# Covering a greasy strand on a bacterial thioesterase

The target is a bacterial thioesterase, one of a family of enzymes that cut thioester bonds. The site poses two problems at once. Its centre is an exposed strand rich in small, greasy side chains, which call for a snug, water-excluding surface. Around that strand lie arginines and acids, which pay a price for being buried without a partner. A binder has to be oily in the middle and well matched in charge at the rim.

Everything below, structures and changes in affinity alike, comes from computer models, and no experiment has tested it.

Target sequence: MDALGHVNNATYFTYFEQARVAWLERLAGSGGHLSPDAGSGPVVVTASCEFRLPITYPATLTVAVLAAPPGRSSIDTCYRLVDAGDQRLYALGAARMVWVDRRSGRSTPLPAGLREALPGAG

Starting binder sequence: QRRRRLRRMGREVYRPAPRVFANGDDDDDDAEARRRRLSQLWLFAIQTIRLDPNNPDAPEVTVHFFLEPVDVQ

Structure prediction before any mutation:
Amino acid sequence: MDALGHVNNATYFTYFEQARVAWLERLAGSGGHLSPDAGSGPVVVTASCEFRLPITYPATLTVAVLAAPPGRSSIDTCYRLVDAGDQRLYALGAARMVWVDRRSGRSTPLPAGLREALPGAG
Amino acid sequence: QRRRRLRRMGREVYRPAPRVFANGDDDDDDAEARRRRLSQLWLFAIQTIRLDPNNPDAPEVTVHFFLEPVDVQ
Repeated sequence: MDALGHVNNATYFTYFEQARVAWLERLAGSGGHLSPDAGSGPVVVTASCEFRLPITYPATLTVAVLAAPPGRSSIDTCYRLVDAGDQRLYALGAARMVWVDRRSGRSTPLPAGLREALPGAG
Repeated sequence: QRRRRLRRMGREVYRPAPRVFANGDDDDDDAEARRRRLSQLWLFAIQTIRLDPNNPDAPEVTVHFFLEPVDVQ
């Protein structure tokens, strides 16, 4: 909460991140490709937020997690943050993830299990 | 950010952060293909967050999962 009684702008990115992680863990089933011990993993390479309205307390929010069909090594996500009661739009978010081989530092194809769980893979 | 996790010592000890941005293969950098993919969004999850002024740092969160195409026209 900022000095004006509003949710801090930086916190909107936390809302997007929490939703994204829950989604990826659901797709992985085990979370294995999200483990720090995995040979490759996602790195967020861009993240953005268009702030439309301030959020005041109390509030019930919904974050819709949208994703495009994956590229070879990447996933583009979008977020709609709205009020659960009256559906007013608080923010639109976006983030791009790239899977990276931790040893080489190069991008790597998405893990096969993850790619198979995503529609439009091709 | 990732640089904070690596030692900044001599060449054999120092390892810079991975060069994610420059080392991808071609199809992830193809702007036309990416624009095409971005026109085909799918809804995967809706997270609900209940903000309570008495507990601003510990919101209640629930998540429901989906697999539905979204009309972005």

The starting binder, a 73-residue minibinder, lays its first strand along the target strand that runs from A59 to A67, pairing backbone to backbone. Binder residues L43, F44 and I46 add greasy side chains there. Two binder helices flank the strand, near target charges such as E50, D76, R80 and R96. Each design below is compared with the working design, meaning the best one so far.

## P16V/W42T/I46M

Q: P16 lies on helix 1 without steady target contact, while W42 and I46 sit on the first strand. What happens when they become valine, threonine and methionine?

A: This design is predicted to bind much more weakly, so the working design stays as it was. Before the swaps, W42 pairs with the backbone of target A67 and rests on P119, and I46 covers T62 and A64. Afterwards the model cannot place any of the three new residues with confidence. With no reliable contacts to read, the cause stays open.

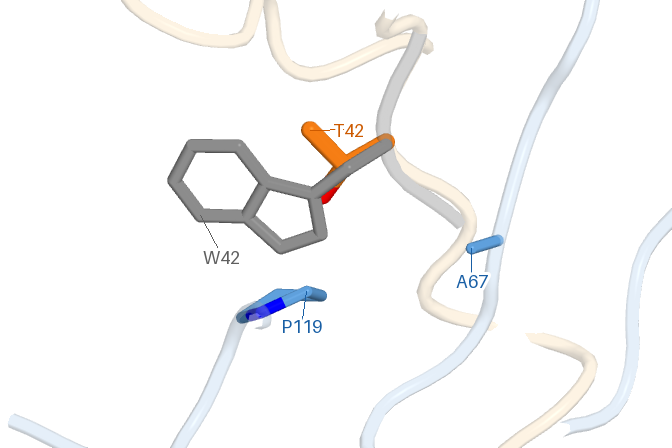
The W42T swap beside target residues A67 and P119, with the old side chain in gray, the new one in orange and the target in blue. Throughout, dashed lines are the polar contacts of just the one model drawn; a bond that most other predictions lack is treated as absent in the text.

## R5L/P16V/D25G

Q: Here P16V returns with two other partners. What if R5, also on helix 1, becomes leucine, and D25, in the loop after that helix, becomes glycine?

A: Predicted affinity increases, and all three swaps carry forward. V16 now packs against target E50, where P16 had no steady contact. L5 only grazes R80, and G25 moves from the edge of R72 and S107 to the edge of R96. The whole binder also shifts: M9 gains contact with A64 and R80, while R34 gives up its salt bridge with D76. The added greasy contact from V16 and M9 probably helps, but the three swaps cannot be separated.

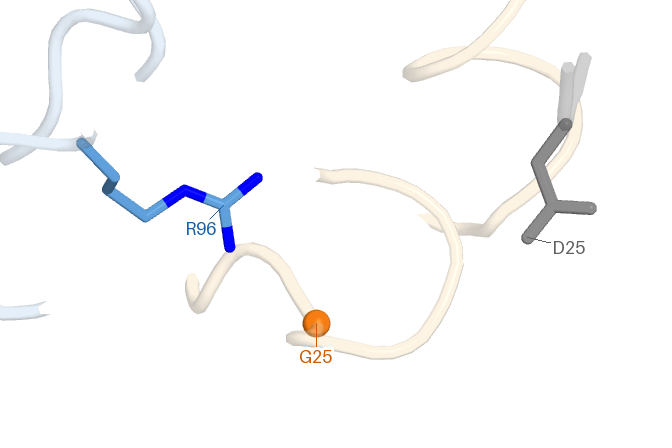
The D25G swap near target residue R96, with the old binder laid onto the new pose.

## A17L/W42T/I46M

Q: W42T and I46M come back in the new working design, this time with A17L on helix 1. Do they behave differently here?

A: Predicted affinity hardly moves, and the working design is kept. L17 packs on target C78, which A17 only brushed. T42 keeps the backbone pairing with A67 and the contact with P119, and M46 still covers T62 and A64. The preserved contacts fit the flat result, though R37 now sits near R96, a neighbour of like charge.

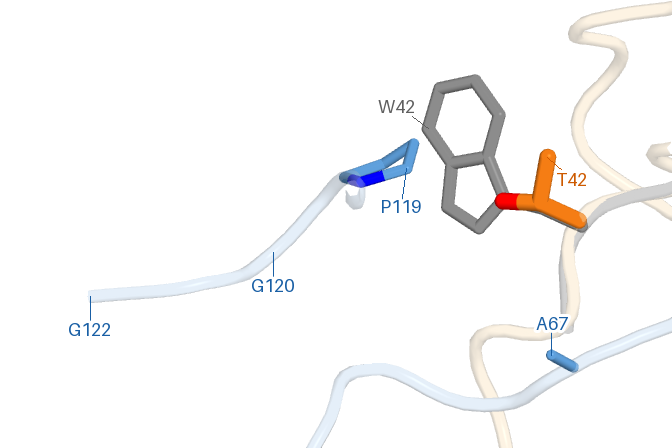
The W42T swap beside target residues A67, P119, G120 and G122.

## F44A/A45L

Q: F44 and A45 are neighbours on the first strand. What if the bulk moves from one to the other?

A: This design is predicted to bind more weakly and is not adopted. F44 had covered target residues W23, A67, L118 and P119; A44 keeps W23 and touches V65, but loses the other three. L45 gains A19, A22 and W23 while still covering V65. The backbone pairing with V65 survives. Losing a large aromatic at 44 likely costs more than the leucine returns, although the pair was only tried together.

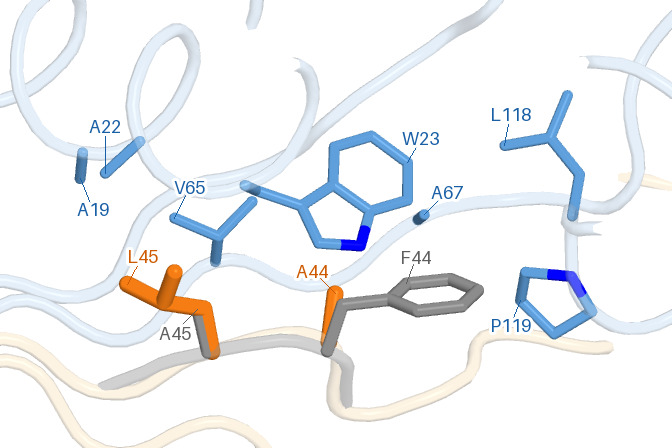
The F44A and A45L swaps among target residues A19, A22, W23, V65, A67, L118 and P119.

## W42R/F44L

Q: What if position 42 takes a positive charge while F44 shrinks to leucine?

A: The swaps are predicted to weaken binding, so neither is carried forward. R42 keeps the contacts W42 had, with A67 through the backbone and with P119. L44 still reaches target W23 and A67 but no longer touches L118 or P119. The smaller side chain at 44 may explain part of the loss; the arginine's share is unknown.

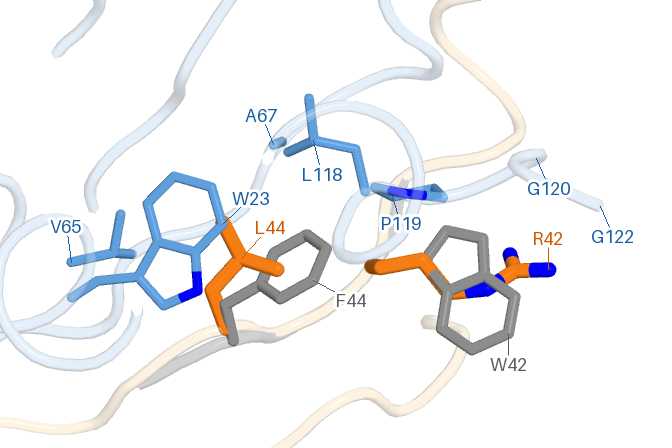
The F44L and W42R swaps among target residues W23, V65, A67, L118, P119, G120 and G122.

## Q40R/L43V

Q: Q40 sits in the loop before the first strand, and L43 near the strand's start. Can they become arginine and valine?

A: Predicted affinity decreases sharply, and the working design stands. R40 rests on target P69 just as Q40 did. V43 keeps L66 but loses A64, and nearby I46 lets go of T62. Valine is smaller than leucine and probably fills this greasy patch less well, yet so large a drop is more than these contacts explain.

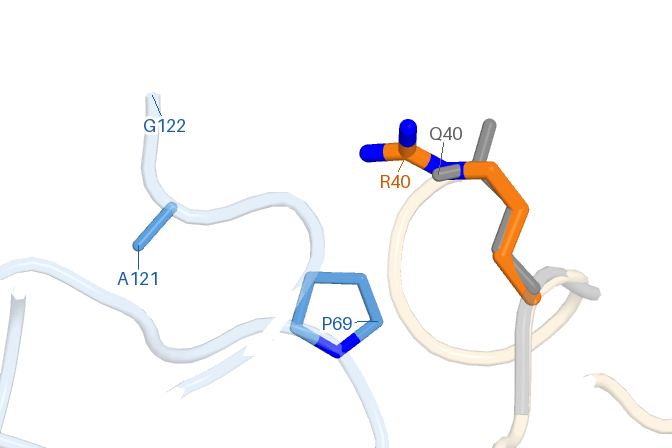
The Q40R swap near target residues P69, A121 and G122.

## A45G/V70I

Q: What if A45 loses its only side-chain carbon, while V70, in a loop near the binder's end, grows slightly?

A: Binding is predicted to be far weaker, and both swaps are dropped. G45 keeps the backbone pairing with target V65 but no longer packs on it. I70 stays on L66, as V70 did. Glycine has no side chain to cover V65, which may contribute, but the contacts do not account for the size of the fall.

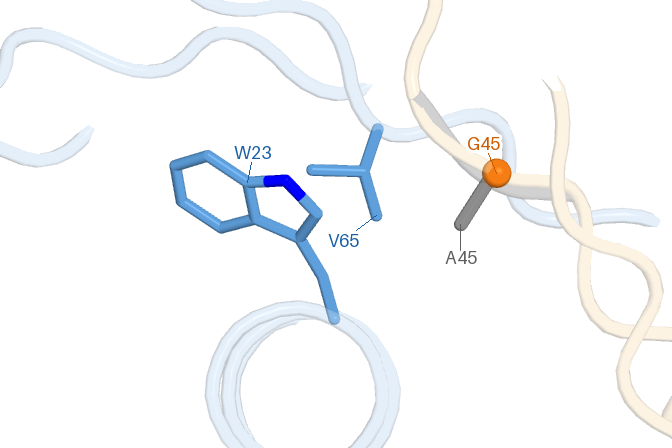
The A45G swap near target residues W23 and V65.

## W42Y/I46V

Q: What do two conservative strand swaps do, one aromatic for another and one branched greasy residue for another?

A: Predicted affinity stays about level, so the working design does not change. Y42 keeps both the backbone pairing with target A67 and the contact with P119. V46 still packs on T62 and A64. Similar chemistry in the same places is a likely reason for the small effect.

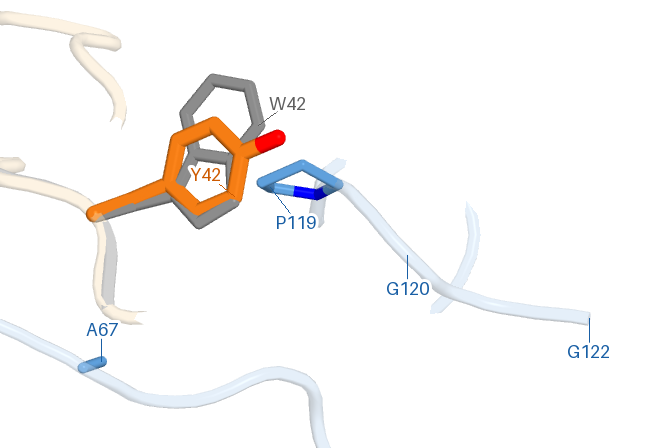
The W42Y swap beside target residues A67, P119, G120 and G122.

## R8M/L43W/Q47D

Q: R8 sits on helix 1 near target R80, a like charge. What if it becomes neutral methionine, while L43 turns into tryptophan and Q47 into aspartate on the strand?

A: This combination is predicted to impair binding severely, and it is set aside. L43 had packed on target A64 and L66. Q47 had packed on Q18 and A19, with its side chain bonded to the backbone of A19 and its own backbone paired with V63. None of the new residues is placed reliably. The bulk at 43 and the new charge at 47 are both plausible culprits, and nothing here separates them.

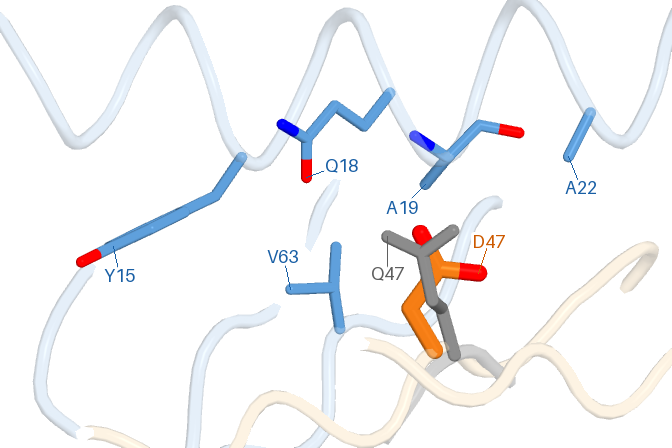
The Q47D swap near target residues Y15, Q18, A19, A22 and V63.

## V16K/A45V

Q: V16 arrived with the current working design. What if it becomes lysine, while A45 grows to valine?

A: The result is predicted to bind more weakly, and V16 and A45 stay. V16 had packed on target E50; K16 instead lies close to R52. V45 adds a contact with W23 and keeps V65. Elsewhere R34 regains a salt bridge with D76, but F21 loses A95 and L43 loses A64. Placing lysine near another positive charge is a likely drawback, though A45V may share the blame.

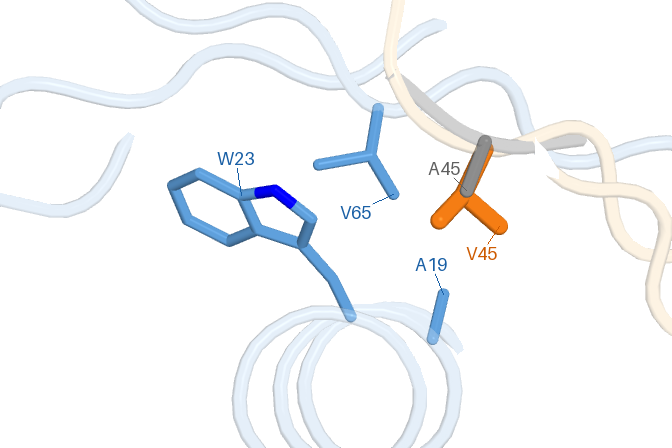
The A45V swap near target residues A19, W23 and V65.

## P53I/F65W

Q: P53 sits in the loop after the first strand, and F65 on the second. Can they become isoleucine and tryptophan?

A: There is almost no predicted change, so the working design is retained. I53 trades target P58 for M1 and keeps Y57. W65 keeps A22 and R26 and adds W23. Both positions remain greasy, which probably explains why so little happens.

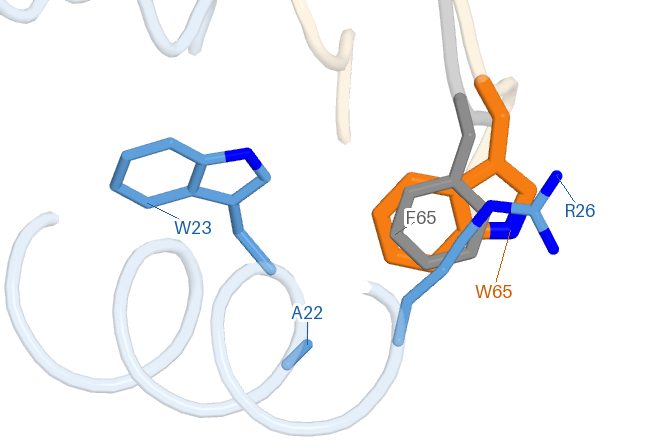
The F65W swap near target residues A22, W23 and R26.

## L5A/E12V/F65M

Q: E12, on helix 1, forms a salt bridge with target R80 and packs on L92. What if it becomes valine, alongside L5A and F65M?

A: Predicted affinity falls steeply, and none of these swaps is kept. V12 only skims S48, A5 loses the faint touch L5 had on R80, and M65 exchanges A22 for W23 while holding R26. The binder shifts, and M9 leaves A64. Removing the acid that paired with R80 is a likely cost, though the other two swaps may add to it.

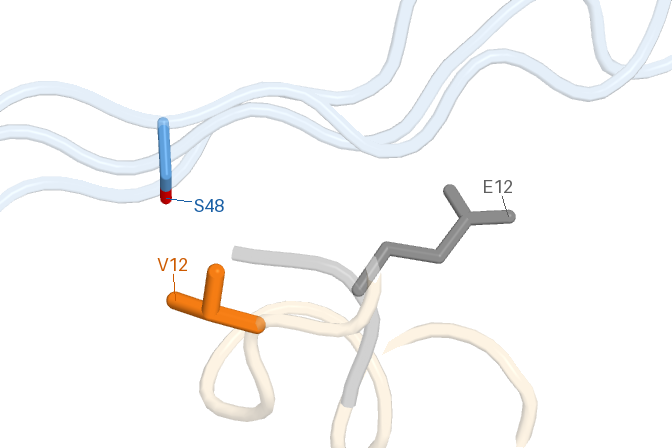
The E12V swap near target residue S48, with the old binder laid onto the new pose.

## D29E/W42T

Q: W42T appears once more, now with D29E, an acid-for-acid swap in a loop that does not touch the target. What does this pairing do?

A: It is predicted to strengthen binding, and both swaps carry forward. T42 keeps the backbone pairing with target A67 and the contact with P119, and E29 still touches nothing. The differences lie elsewhere: R19 now forms a salt bridge with E50, and R37 one with D76. In exchange, R37 loses its side-chain bond to the backbone of P69, and L41 loses A67. The new charge pairs probably help, but the contacts do not show which swap brings them about.

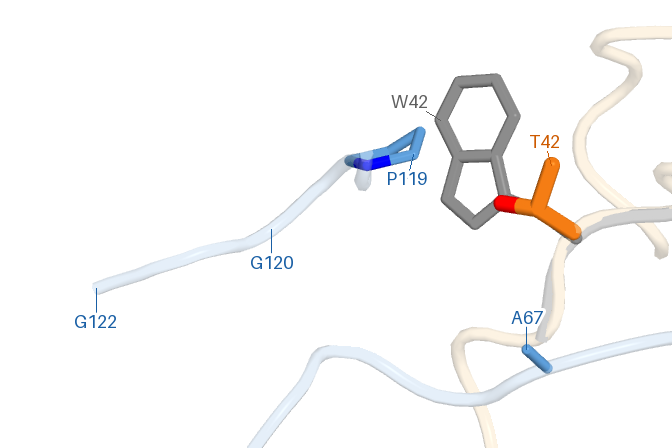
The W42T swap beside target residues A67, P119, G120 and G122.

## L38Y/F44A/L67D

Q: L38 lies on helix 2 against target D76, and L67 in a loop against P119. What if they become tyrosine and aspartate, with F44A on the strand?

A: Weaker binding is predicted, and the working design holds. Y38 gains a hydrogen bond to R96 and a contact with A68. A44, however, loses A67, L118 and P119, and D67 scarcely reaches P119. L43 also lets go of A64 and L66. The lost greasy cover likely outweighs what the tyrosine adds.

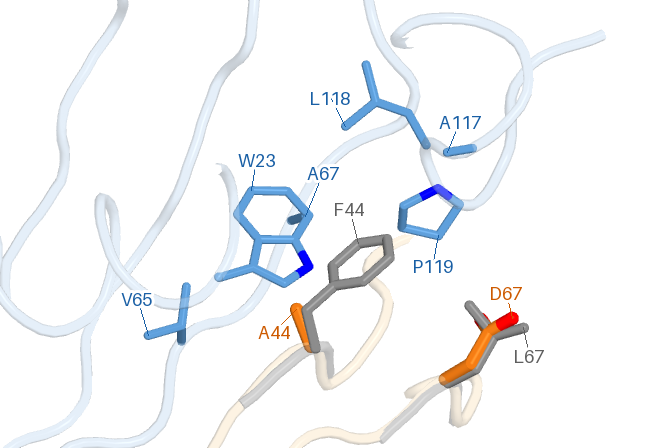
The F44A and L67D swaps near target residues W23, V65, A67, A117, L118 and P119.

## Q40H/L67D

Q: What if L67D is paired instead with Q40H, in the loop before the first strand?

A: Predicted affinity drops a long way, so both original residues remain. H40 stays on target P69, as Q40 did. D67 leaves P119 and hovers at the edge of R26. The binder shifts, costing M9 its contacts with A64 and R80, although D26 gains a salt bridge with R96. A charged side chain is probably a poor replacement for leucine beside P119, but Q40H may matter too.

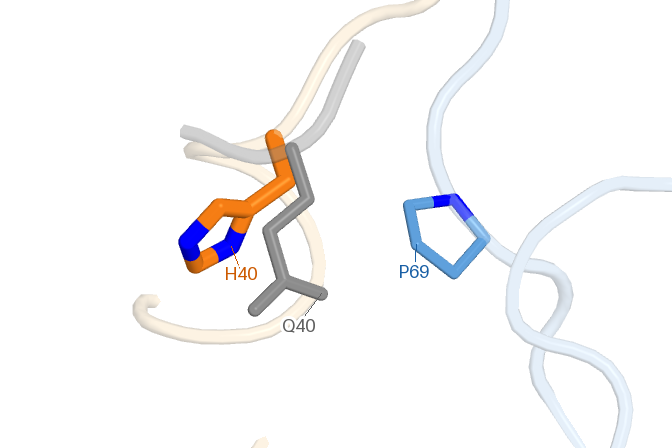
The Q40H swap near target residue P69.

## E12D/R37M/L38A

Q: E12 and R37 each hold a salt bridge, with target R80 and D76, and L38 packs on D76. What if the acid is shortened, the arginine made neutral and the leucine trimmed?

A: This design is predicted to bind far more weakly, and it goes no further. None of the three new residues has a dependable position in the model. M37 cannot form the charge pair R37 made with D76, which is one likely loss, but the separate contributions are hidden.

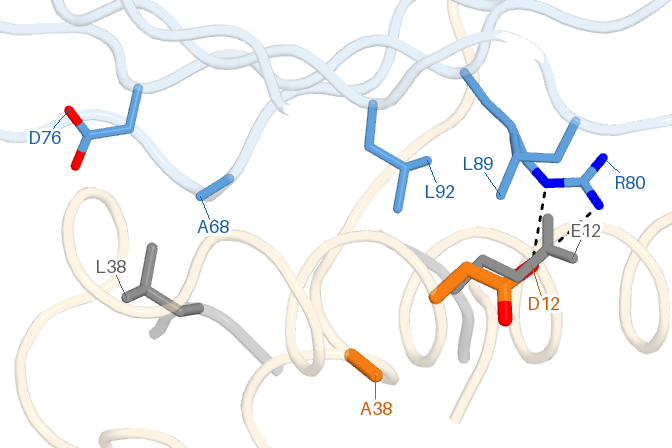
The E12D and L38A swaps near target residues A68, D76, R80, L89 and L92.

## V20Q/D52I

Q: V20, on helix 1, packs on target S48 and A94, while D52, in the loop after the first strand, barely meets Y57. What if they become glutamine and isoleucine?

A: Binding is predicted to weaken greatly, and the working design is unchanged. Neither new residue is placed with confidence. Polar glutamine probably suits the contact with A94 less well than valine, but D52I cannot be cleared.

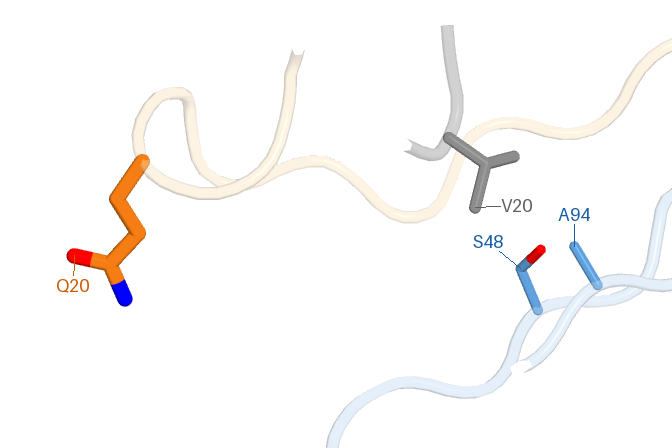
The V20Q swap near target residues S48 and A94, with the variant laid onto the earlier design's pose.

## The overall best design

The best design is the one that took on D29E/W42T, on top of R5L/P16V/D25G. It is predicted to bind much more tightly than the starting binder.

Final binder sequence: QRRRLLRRMGREVYRVAPRVFANGGDDDEDAEARRRRLSQLTLFAIQTIRLDPNNPDAPEVTVHFFLEPVDVQ

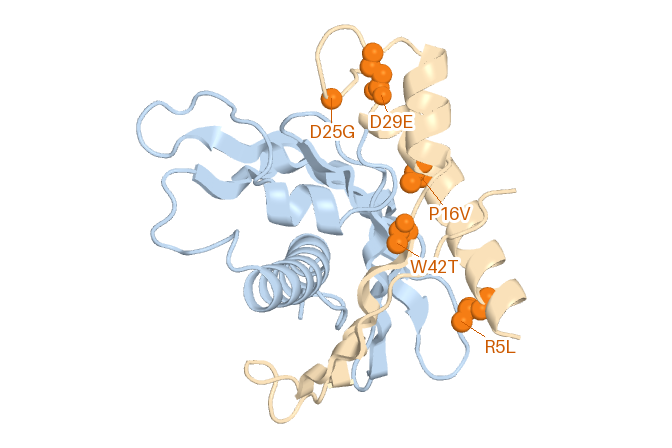
The whole final complex, with the target in pale blue, the binder in pale orange and the side chains that differ from the start as orange spheres.

## What this target wants from a binder

The predictions favor a binder strand that pairs with the target backbone from A59 to A67 and presents fitted, greasy side chains. Position 44 appears to want a large aromatic: alanine and leucine both came out weaker, always alongside other swaps. Leucine looks well suited to 43, since valine and tryptophan each appeared in much weaker designs. At 45, alanine outlasted glycine, valine and leucine, though never in isolation. Position 46 seems more tolerant, with valine and methionine each appearing in a design that held level.

Position 42 depends on its surroundings. Threonine there was part of a much weaker design, a level one and a stronger one, so it is no improvement by itself.

On helix 1, the predictions favor a small greasy residue at 16 and 20, and glutamate at 12, facing R80. Arginines at 19 and 37 can pair with E50 and D76. At the edge, a greasy residue at 67 suits P119, while aspartate there appeared only in weaker designs.

What to avoid, then, is trimming the aromatic at 44, adding positive charge near R52, or removing the acid that answers R80. Because nearly every lesson rests on swaps made together, each deserves a test on its own.